Mutating an antibody Fv against antibiotic biosynthesis monooxygenase

The target is antibiotic biosynthesis monooxygenase from Sphingomonadaceae: MHEKLIEHSHIVIKDGQAERYIELFPTFRDIFFSHPGAVSLRLLRDKAVENAFVCAMEWESAASKQLLIKSPEIKAWMEIFWPLVGNEKNSYFEDVG

The starting Fv, with heavy (H:) and light (L:) chains each numbered sequentially: VH: QVQLQQSGGGSVKPGGSLKLSCSASGFTYKTYIDSWVRQTPEKRLEWVASMLPGGIIRYPDTVKGRFTISRDTVKNIVYLQMSSLRSEDTAMYYCVREVGYDDYWGQGTTVTVSS VL: DVLLTQTPLSLPVSLGEQASISCRSSQSLSSGSSFYYFEWYLQKPGQSPKLLIYKEGIRASGVPDRFSGSGSGTDFTLKISRVEAEDLGIYYCFQYFPGRYTFGGGTKLEIK

Co-folded model of the target and the binder:
């Protein structure tokens, strides 16, 4: 049995770049769902903390994520995404409900 | 079967130019990265160019402004145009294609820059 | 630029011995998630380099399980549990942190 991977990426975007990130996010969404094992994806904007987002991701397994992050598409995404990022931290979850 | 076949190497004097070619065949995947990596006579590997999906191109400072990676998508050929060549550009040049979850390397083409 | 320093430069071994190769990065290669922008390549005599291990320690297709990789952001280690003749060649570490990519100087694995 393989275990689902639930990951929240907590992203603080550089000042003045938040709307640019939102505009580019559909590009990441298309990549994410084009690879096997993609389950769900949400981009959430914090209402209280400026430039703060959570990218909530779910894969069927850790192996599914590994295939995505090896891909040429994600390497290209990182070249345009990384310059926008001030800070990033990831949290991992177990489904207990 | 996939293949990267290289051509266009040779000897040139400092300040000269060469254009390397890398013919790709047998690839069916639509998204890929093309790169050039060189190996010096001392066996050091150096990345010199990449063309990523979405038109993103990257070079290290050592070759920026002198080398240009380009692609003919009809002929499926990747090029490295080299100008203002220096003796330290002497190396075996490999083209590399990353496709899906694998990488493929050409056979290598020797470039010698000497007086 | 991110500097990768490999040690040792030359590693003589007897067949069947364990081998360990180190690579140190001048900056963290962590993605902020469960992987690193880091790979190991092997170039056997007369061949092009080939991907051996990507990220921290995931073996590429066809790579025997006697190869293992580990790391902690700036310090990475490749281990071979029992060296075979087909393992001889030059090992390179590689980083691809967004922006610019670099290789380590190489470690030549050779028979004592």
């Amino acid at each position: 049995m393989h275990e689902k991977l639930i990951e929240h990426s907590h992203i603080v975007i550089k000042d003045g770049q938040a709307e640019r990130y939102i505009e580019l996010f559909p590009t990441f969404r298309d990549i994410f769902f084009s690879h096997p094992g993609a389950v769900s994806l949400r981009l959430l904007r914090d209402k209280a903390v400026e430039n703060a987002f959570v990218c909530a991701m779910e894969w069927e397994s850790a192996a599914s994520k590994q295939l995505l992050i090896k891909s040429p598409e994600i390497k290209a995404w990182m070249e345009i995404f990384w310059p926008l990022v001030g800070n990033e931290k990831n949290s991992y979850f177990e489904d207990v409900g | 079967q996939v293949q990267l076949q290289q051509s266009g190497g040779g000897s040139v004097k400092p300040g000269g130019s060469l254009k390397l070619s890398c013919s790709a065949s047998g690839f069916t995947y639509k998204t890929y990265i093309d790169s050039w990596v060189r190996q010096t006579p001392e066996k050091r590997l150096e990345w010199v160019a990449s063309m990523l999906p979405g038109g993103i191109i990257r070079y290290p400072d050592t070759v920026k402004g002198r080398f240009t990676i380009s692609r003919d998508t009809v002929k499926n050929i990747v090029y490295l145009q080299m100008s203002s060549l220096r003796s330290e550009d002497t190396a075996m040049y490999y083209c590399v294609r990353e496709v899906g979850y694998d990488d493929y390397w050409g056979q290598g083409t020797t470039v010698t820059v000497s007086s | 630029d991110v500097l990768l320093t490999q040690t040792p430069l030359s590693l003589p071994v007897s067949l069947g011995e364990q081998a360990s190769i180190s690579c140190r990065s001048s900056q963290s290669l962590s993605s902020g998630s469960s992987f690193y922008y880091f790979e190991w390549y092997l170039q056997k005599p007369g061949q092009s380099p080939k991907l051996l291990i990507y990220k921290e320690g995931i073996r590429a297709s066809g790579v025997p399980d006697r190869f293992s990789g580990s790391g902690s952001g700036t310090d990475f280690t490749l281990k071979i549990s029992r060296v075979e003749a087909e393992d001889l060649g030059i090992y390179y570490c590689f980083q691809y942190f967004p922006g610019r990519y670099t290789f380590g100087g190489g470690t030549k694995l050779e028979i004592k």

All structures and outcomes here are computed predictions, and none has been checked by experiment.

1. What does H:p.Arg58Asn + H:p.Tyr101His do to the starting design, our first baseline? Prediction: affinity falls. In CDR-H2, the salt bridge from H:Arg58 to target Glu79 becomes a neutral hydrogen bond. In CDR-H3, the smaller H:His101 still rests against target Leu67 and Lys70 but loses the tyrosine's hydrogen bond and packing with His35. Either loss could matter, and the baseline stays.

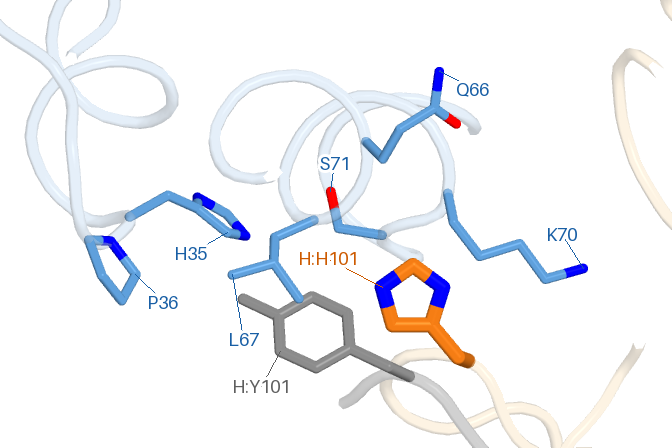
H:p.Tyr101His near target His35, Leu67 and Lys70, with the old side chain gray, the new one orange and target residues blue. Throughout, dashed lines are the polar contacts of just the one model drawn; some don't hold up in repeat predictions, and the text doesn't count them.

2. How does H:p.Val99Thr fare in CDR-H3? Prediction: the calculation favors it, and it becomes the baseline. Threonine adds a hydroxyl within much the same shape as valine, and both merely graze target Pro72. Elsewhere, H:Thr31 gains a hydrogen bond to target Glu73, while H:Tyr101 stops packing against Lys70. The mutated residue's own contacts do not explain the gain, which may be indirect.

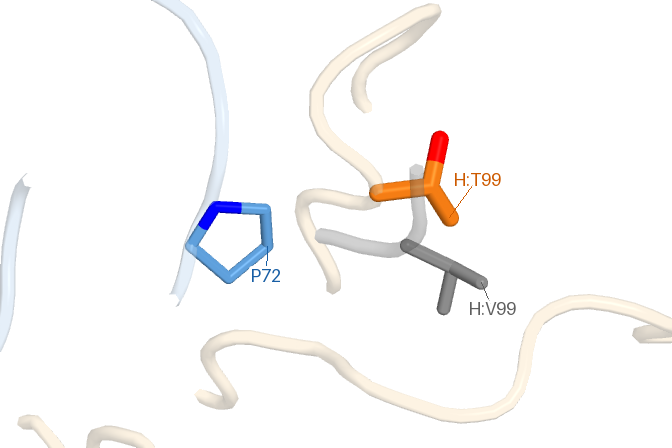
H:p.Val99Thr beside target Pro72.

3. What follows from H:p.Pro53Gly + L:p.Tyr37Pro? Prediction: the design binds far worse and is dropped. The H:Pro53 ring in CDR-H2 lies against target Pro72 and Ala76, whereas glycine only brushes Ala76. In CDR-L1, L:Pro37 loses the tyrosine's faint contact with target Met78. Removing one proline and adding another may also disturb the shapes of both loops.

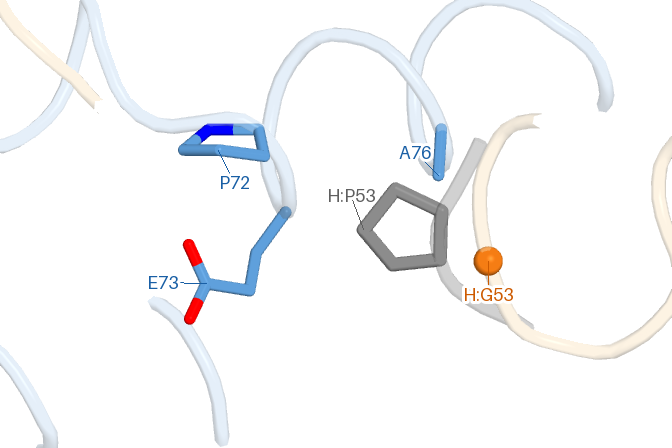
H:p.Pro53Gly with target Pro72, Glu73 and Ala76.

4. What about the charged pair H:p.Leu52Glu + L:p.Tyr101Arg? Prediction: affinity falls sharply, so the baseline is retained. Beforehand, H:Leu52 in CDR-H2 packs against target Lys75 and Ala76, and L:Tyr101 in CDR-L3 hydrogen-bonds to Glu79. The mutant cannot be placed reliably on the target, so its contacts are unknown. A carboxylate may be costly at a nonpolar contact near Glu79, but the arginine could also be responsible.

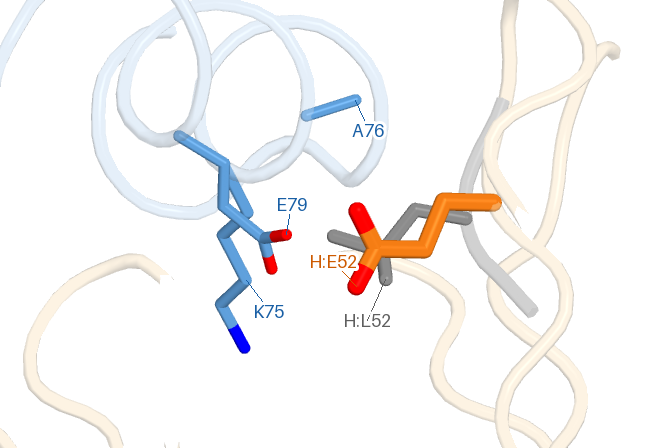
H:p.Leu52Glu with target Lys75, Ala76 and Glu79.

5. Does L:p.Ser33Asp + L:p.Ile58Arg change anything? Prediction: affinity is about the same, and the baseline stands. Where serine made only glancing contacts, L:Asp33 in CDR-L1 forms a salt bridge with target Lys65, along with packing and a backbone hydrogen bond to Tyr92. However, it also approaches the like-charged Glu7, and L:Gly32 loses its backbone hydrogen bond to target Asn90, so gains and costs may cancel. Position L:58 in CDR-L2 only skims target Gln66 with either side chain.

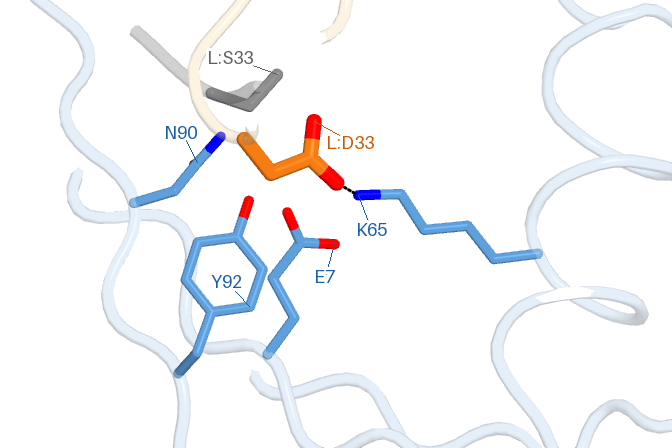
L:p.Ser33Asp among target Glu7, Lys65, Asn90 and Tyr92.

6. What is the effect of L:p.Ser30Pro + L:p.Tyr96Trp? Prediction: the design binds better and takes over as the baseline. In CDR-L3, the larger ring of L:Trp96 keeps the contact with target Lys75 and extends to Met78. L:Phe35 gains packing against target Met78 and Phe81, and H:Asp103 forms a salt bridge with Lys70. Broader nonpolar contact is a plausible cause. Position L:30 has no stable target contact before or after, though proline could contribute by stiffening CDR-L1.

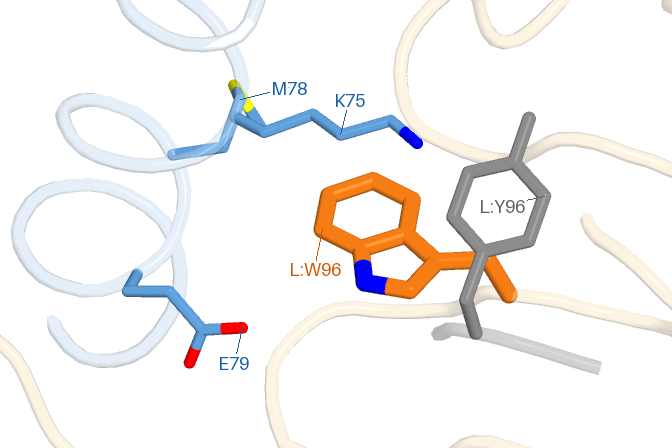
L:p.Tyr96Trp with target Lys75, Met78 and Glu79.

7. How does H:p.Arg58Lys + H:p.Gly100Lys compare? Prediction: there is no clear change, and neither mutation is kept. H:Lys58 preserves both the packing and the salt bridge with target Glu79, suggesting that either positive side chain can serve. In CDR-H3, H:Lys100 reaches target His35 and Leu67, whereas glycine only skirted Lys70, Ser71 and Pro72. L:Phe35 meanwhile trades target Phe81 and Glu88 for Ile69 and Ile74.

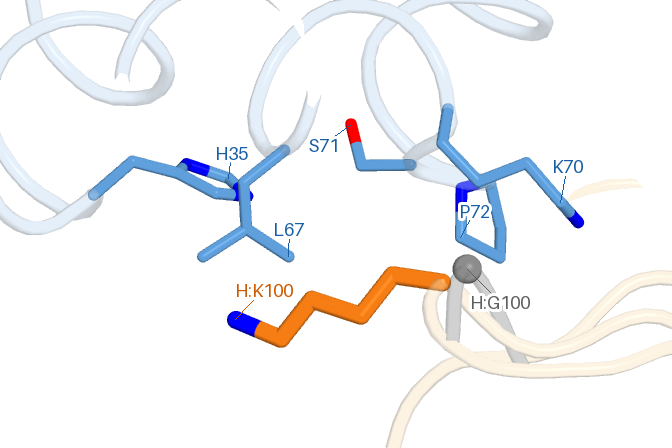
H:p.Gly100Lys with target His35, Leu67, Lys70, Ser71 and Pro72.

8. What happens with H:p.Tyr32Arg + H:p.Pro53Ile? Prediction: the calculation disfavors the pair, leaving the baseline in place. Position H:32 in CDR-H1 remains at the fringe of target Pro72. H:Ile53 keeps the contact with target Ala76 but exchanges Pro72 for Glu73, and H:Ile56 loses its packing against Ile80. Together with design 3, this hints that proline fits H:53 particularly well, although neither design changes it alone.

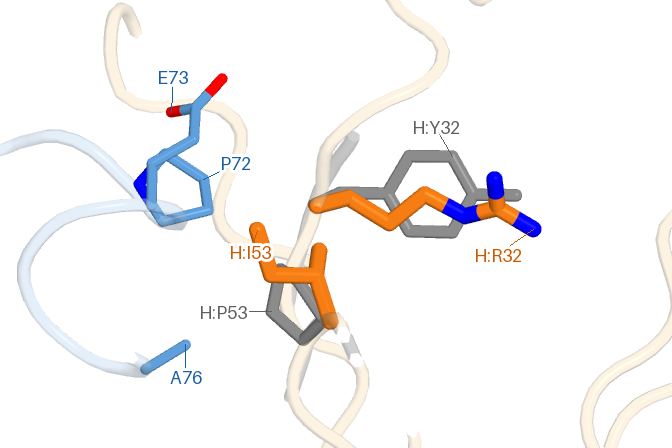
H:p.Tyr32Arg + H:p.Pro53Ile with target Pro72, Glu73 and Ala76.

9. What does H:p.Arg58Ser do by itself? Prediction: binding is weaker, and the arginine stays. Short, neutral serine makes no lasting target contact, giving up both the salt bridge and the packing with Glu79. Some light-chain contacts also shift, bringing L:Lys55 near the like-charged target Lys65. This single mutation isolates H:58 and, with the asparagine and lysine designs, suggests that a long, positive side chain suits it.

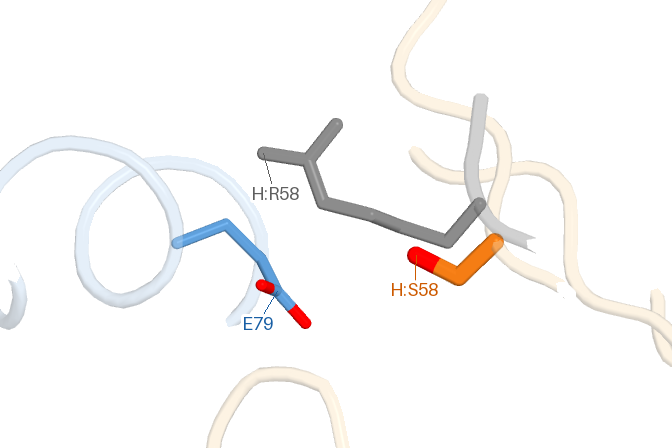
H:p.Arg58Ser and target Glu79.

10. Where does L:p.Tyr37Ile + L:p.Ile58Leu lead? Prediction: affinity rises, and this design is the new baseline. L:Ile37 retains the tyrosine's packing against target Ile69 and Lys70 but lets go of Lys75, while L:Leu58 draws back from Gln66. Nearby, L:Phe35 leaves target Phe81 and Glu88 for Phe28 and Ile69. Neither mutated residue adds a contact, so the benefit may come from CDR-L1 settling differently against this nonpolar patch.

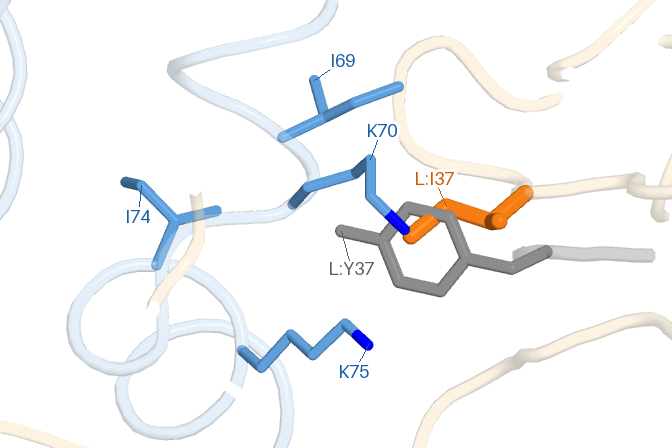
L:p.Tyr37Ile with target Ile69, Lys70, Ile74 and Lys75.

11. How does the calculation judge H:p.Gly100Lys + L:p.Phe97Tyr? Prediction: the design binds worse and is set aside. H:Lys100 packs against target His35 in place of glycine's faint contacts. In CDR-L3, L:Phe97 lay against target Trp82, but tyrosine hardly reaches it. Since the lysine also appears in design 7 without a net penalty, the added hydroxyl and loosened aromatic contact are the likelier cause.

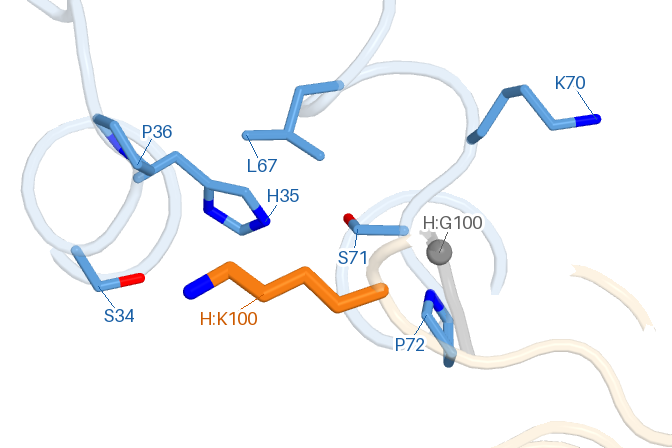
H:p.Gly100Lys with target residues including His35, Pro36 and Leu67.

12. And what of H:p.Gly100Lys + L:p.Glu56Tyr? Prediction: affinity is essentially unchanged, as is the baseline. H:Lys100 again meets target His35. In CDR-L2, where glutamate had no persistent contact, L:Tyr56 packs against target Ala62 and Lys65 and hydrogen-bonds to Lys65. L:Ser33, however, loses its hydrogen bond to target Glu88, which may offset these additions.

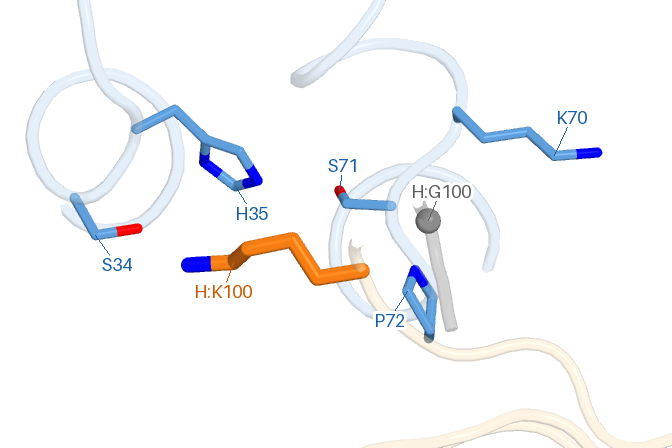
H:p.Gly100Lys with target Ser34, His35, Lys70, Ser71 and Pro72.

13. What comes of shortening side chains with H:p.Leu52Val + L:p.Ile37Val? Prediction: the pair is disfavored and is not carried forward. H:Val52 still packs against target Ala76 but no longer against Lys75. L:Val37 gives up firm contact with target Ile69 and Lys70, and the bond from L:Ser33 to Glu88 disappears. Valine keeps the nonpolar character but seems to lack the reach at one or both sites.

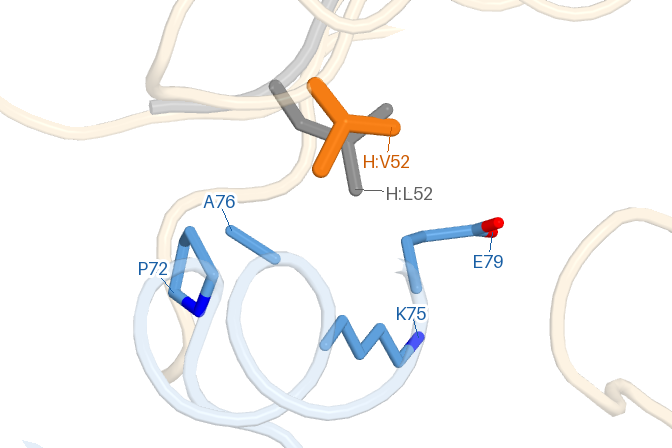
H:p.Leu52Val with target Pro72, Lys75, Ala76 and Glu79.

14. What if CDR-L1 carries L:p.Ser33Tyr + L:p.Tyr36Ser? Prediction: affinity drops, so the baseline holds. L:Tyr33 replaces serine's hydrogen bond to target Glu88 with a backbone hydrogen bond to Lys65 and packing against Tyr92. L:Ser36 loses the tyrosine's slight contact with target Ile69. Beyond these sites, L:Ile37 comes away from target Ile69 and Lys70, and H:Tyr101 from Leu67. Moving the bulky ring along the loop may unseat its neighbors.

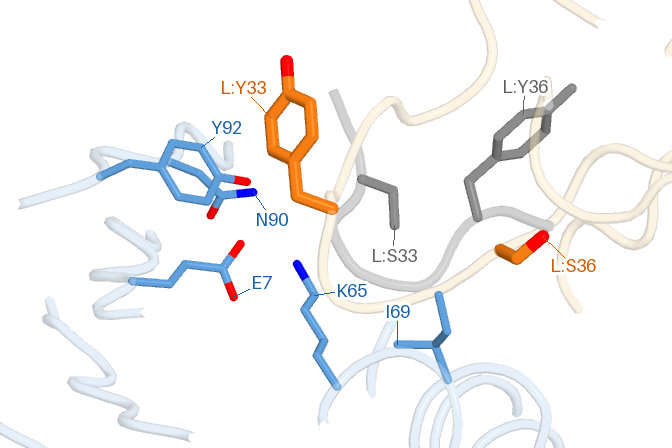
L:p.Ser33Tyr + L:p.Tyr36Ser near target Glu7, Lys65, Ile69, Asn90 and Tyr92, with the old binder overlaid on the new pose.

15. What results from H:p.Leu52Tyr + H:p.Gly100Lys? Prediction: binding is comparable, and the baseline is kept. H:Tyr52 preserves leucine's packing against target Lys75 and Ala76, adding packing and a hydrogen bond with Glu79. H:Lys100 rests against target His35 and Ser71, while L:Ser33 loses its bond to Glu88. Position H:52 appears to tolerate a larger uncharged side chain, though the extra contacts bring no net gain.

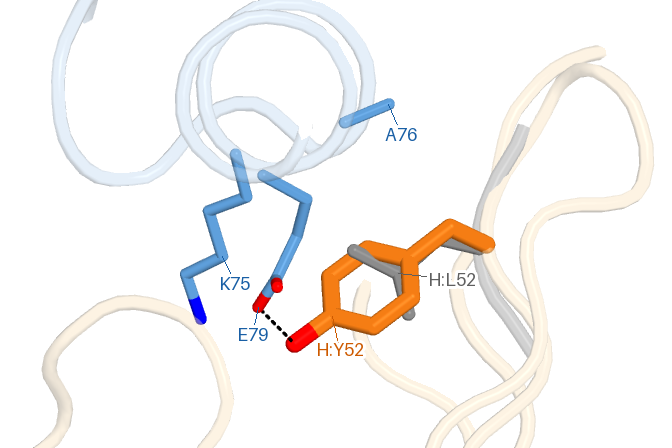
H:p.Leu52Tyr with target Lys75, Ala76 and Glu79.

The best overall is design 10, which carries H:p.Val99Thr + L:p.Ser30Pro + L:p.Tyr37Ile + L:p.Ile58Leu + L:p.Tyr96Trp. It is predicted to bind far better than the starting Fv, with a confidently modelled interface.

Its sequence is: VH: QVQLQQSGGGSVKPGGSLKLSCSASGFTYKTYIDSWVRQTPEKRLEWVASMLPGGIIRYPDTVKGRFTISRDTVKNIVYLQMSSLRSEDTAMYYCVRETGYDDYWGQGTTVTVSS VL: DVLLTQTPLSLPVSLGEQASISCRSSQSLPSGSSFYIFEWYLQKPGQSPKLLIYKEGLRASGVPDRFSGSGSGTDFTLKISRVEAEDLGIYYCFQWFPGRYTFGGGTKLEIK

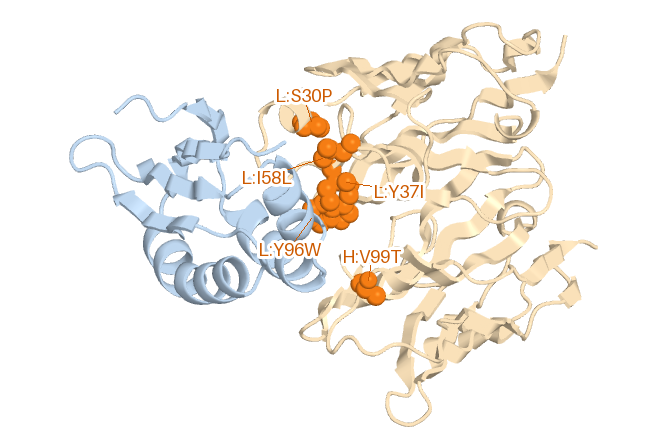
The final complex, with the target pale blue, the binder pale orange and side chains that differ from the start as orange spheres.

What does this target want from a binder? The predictions favor nonpolar cover along its helical surface from Leu67 to Trp82. H:Leu52, H:Pro53 and H:Ile56 gather around target Ala76, with H:Ile33 against Pro72 and Lys75. L:Trp96, L:Phe97 and L:Pro98 supply rings for target Met78 and Trp82, while L:Phe35 and L:Ile37 cover the patch around Ile69.

The calculation also favors a long, positive side chain at H:58, facing target Glu79. The final model pairs H:Glu98 with target Lys75 and L:Glu39 with Lys70, though neither is varied here. Small residues at L:32 to L:34 provide hydrogen bonds, including those to target Glu7, Glu88 and Asn90.

The predictions argue most directly against a short, neutral residue at H:58. With less certainty, because the mutations come in pairs, they disfavor replacing H:Pro53, putting valine or glutamate at H:52, putting valine or proline at L:37, adding a hydroxyl to L:Phe97, and moving tyrosine from L:36 to L:33. Extra contacts from H:100, L:33 or L:56 bring no predicted gain in the combinations tried.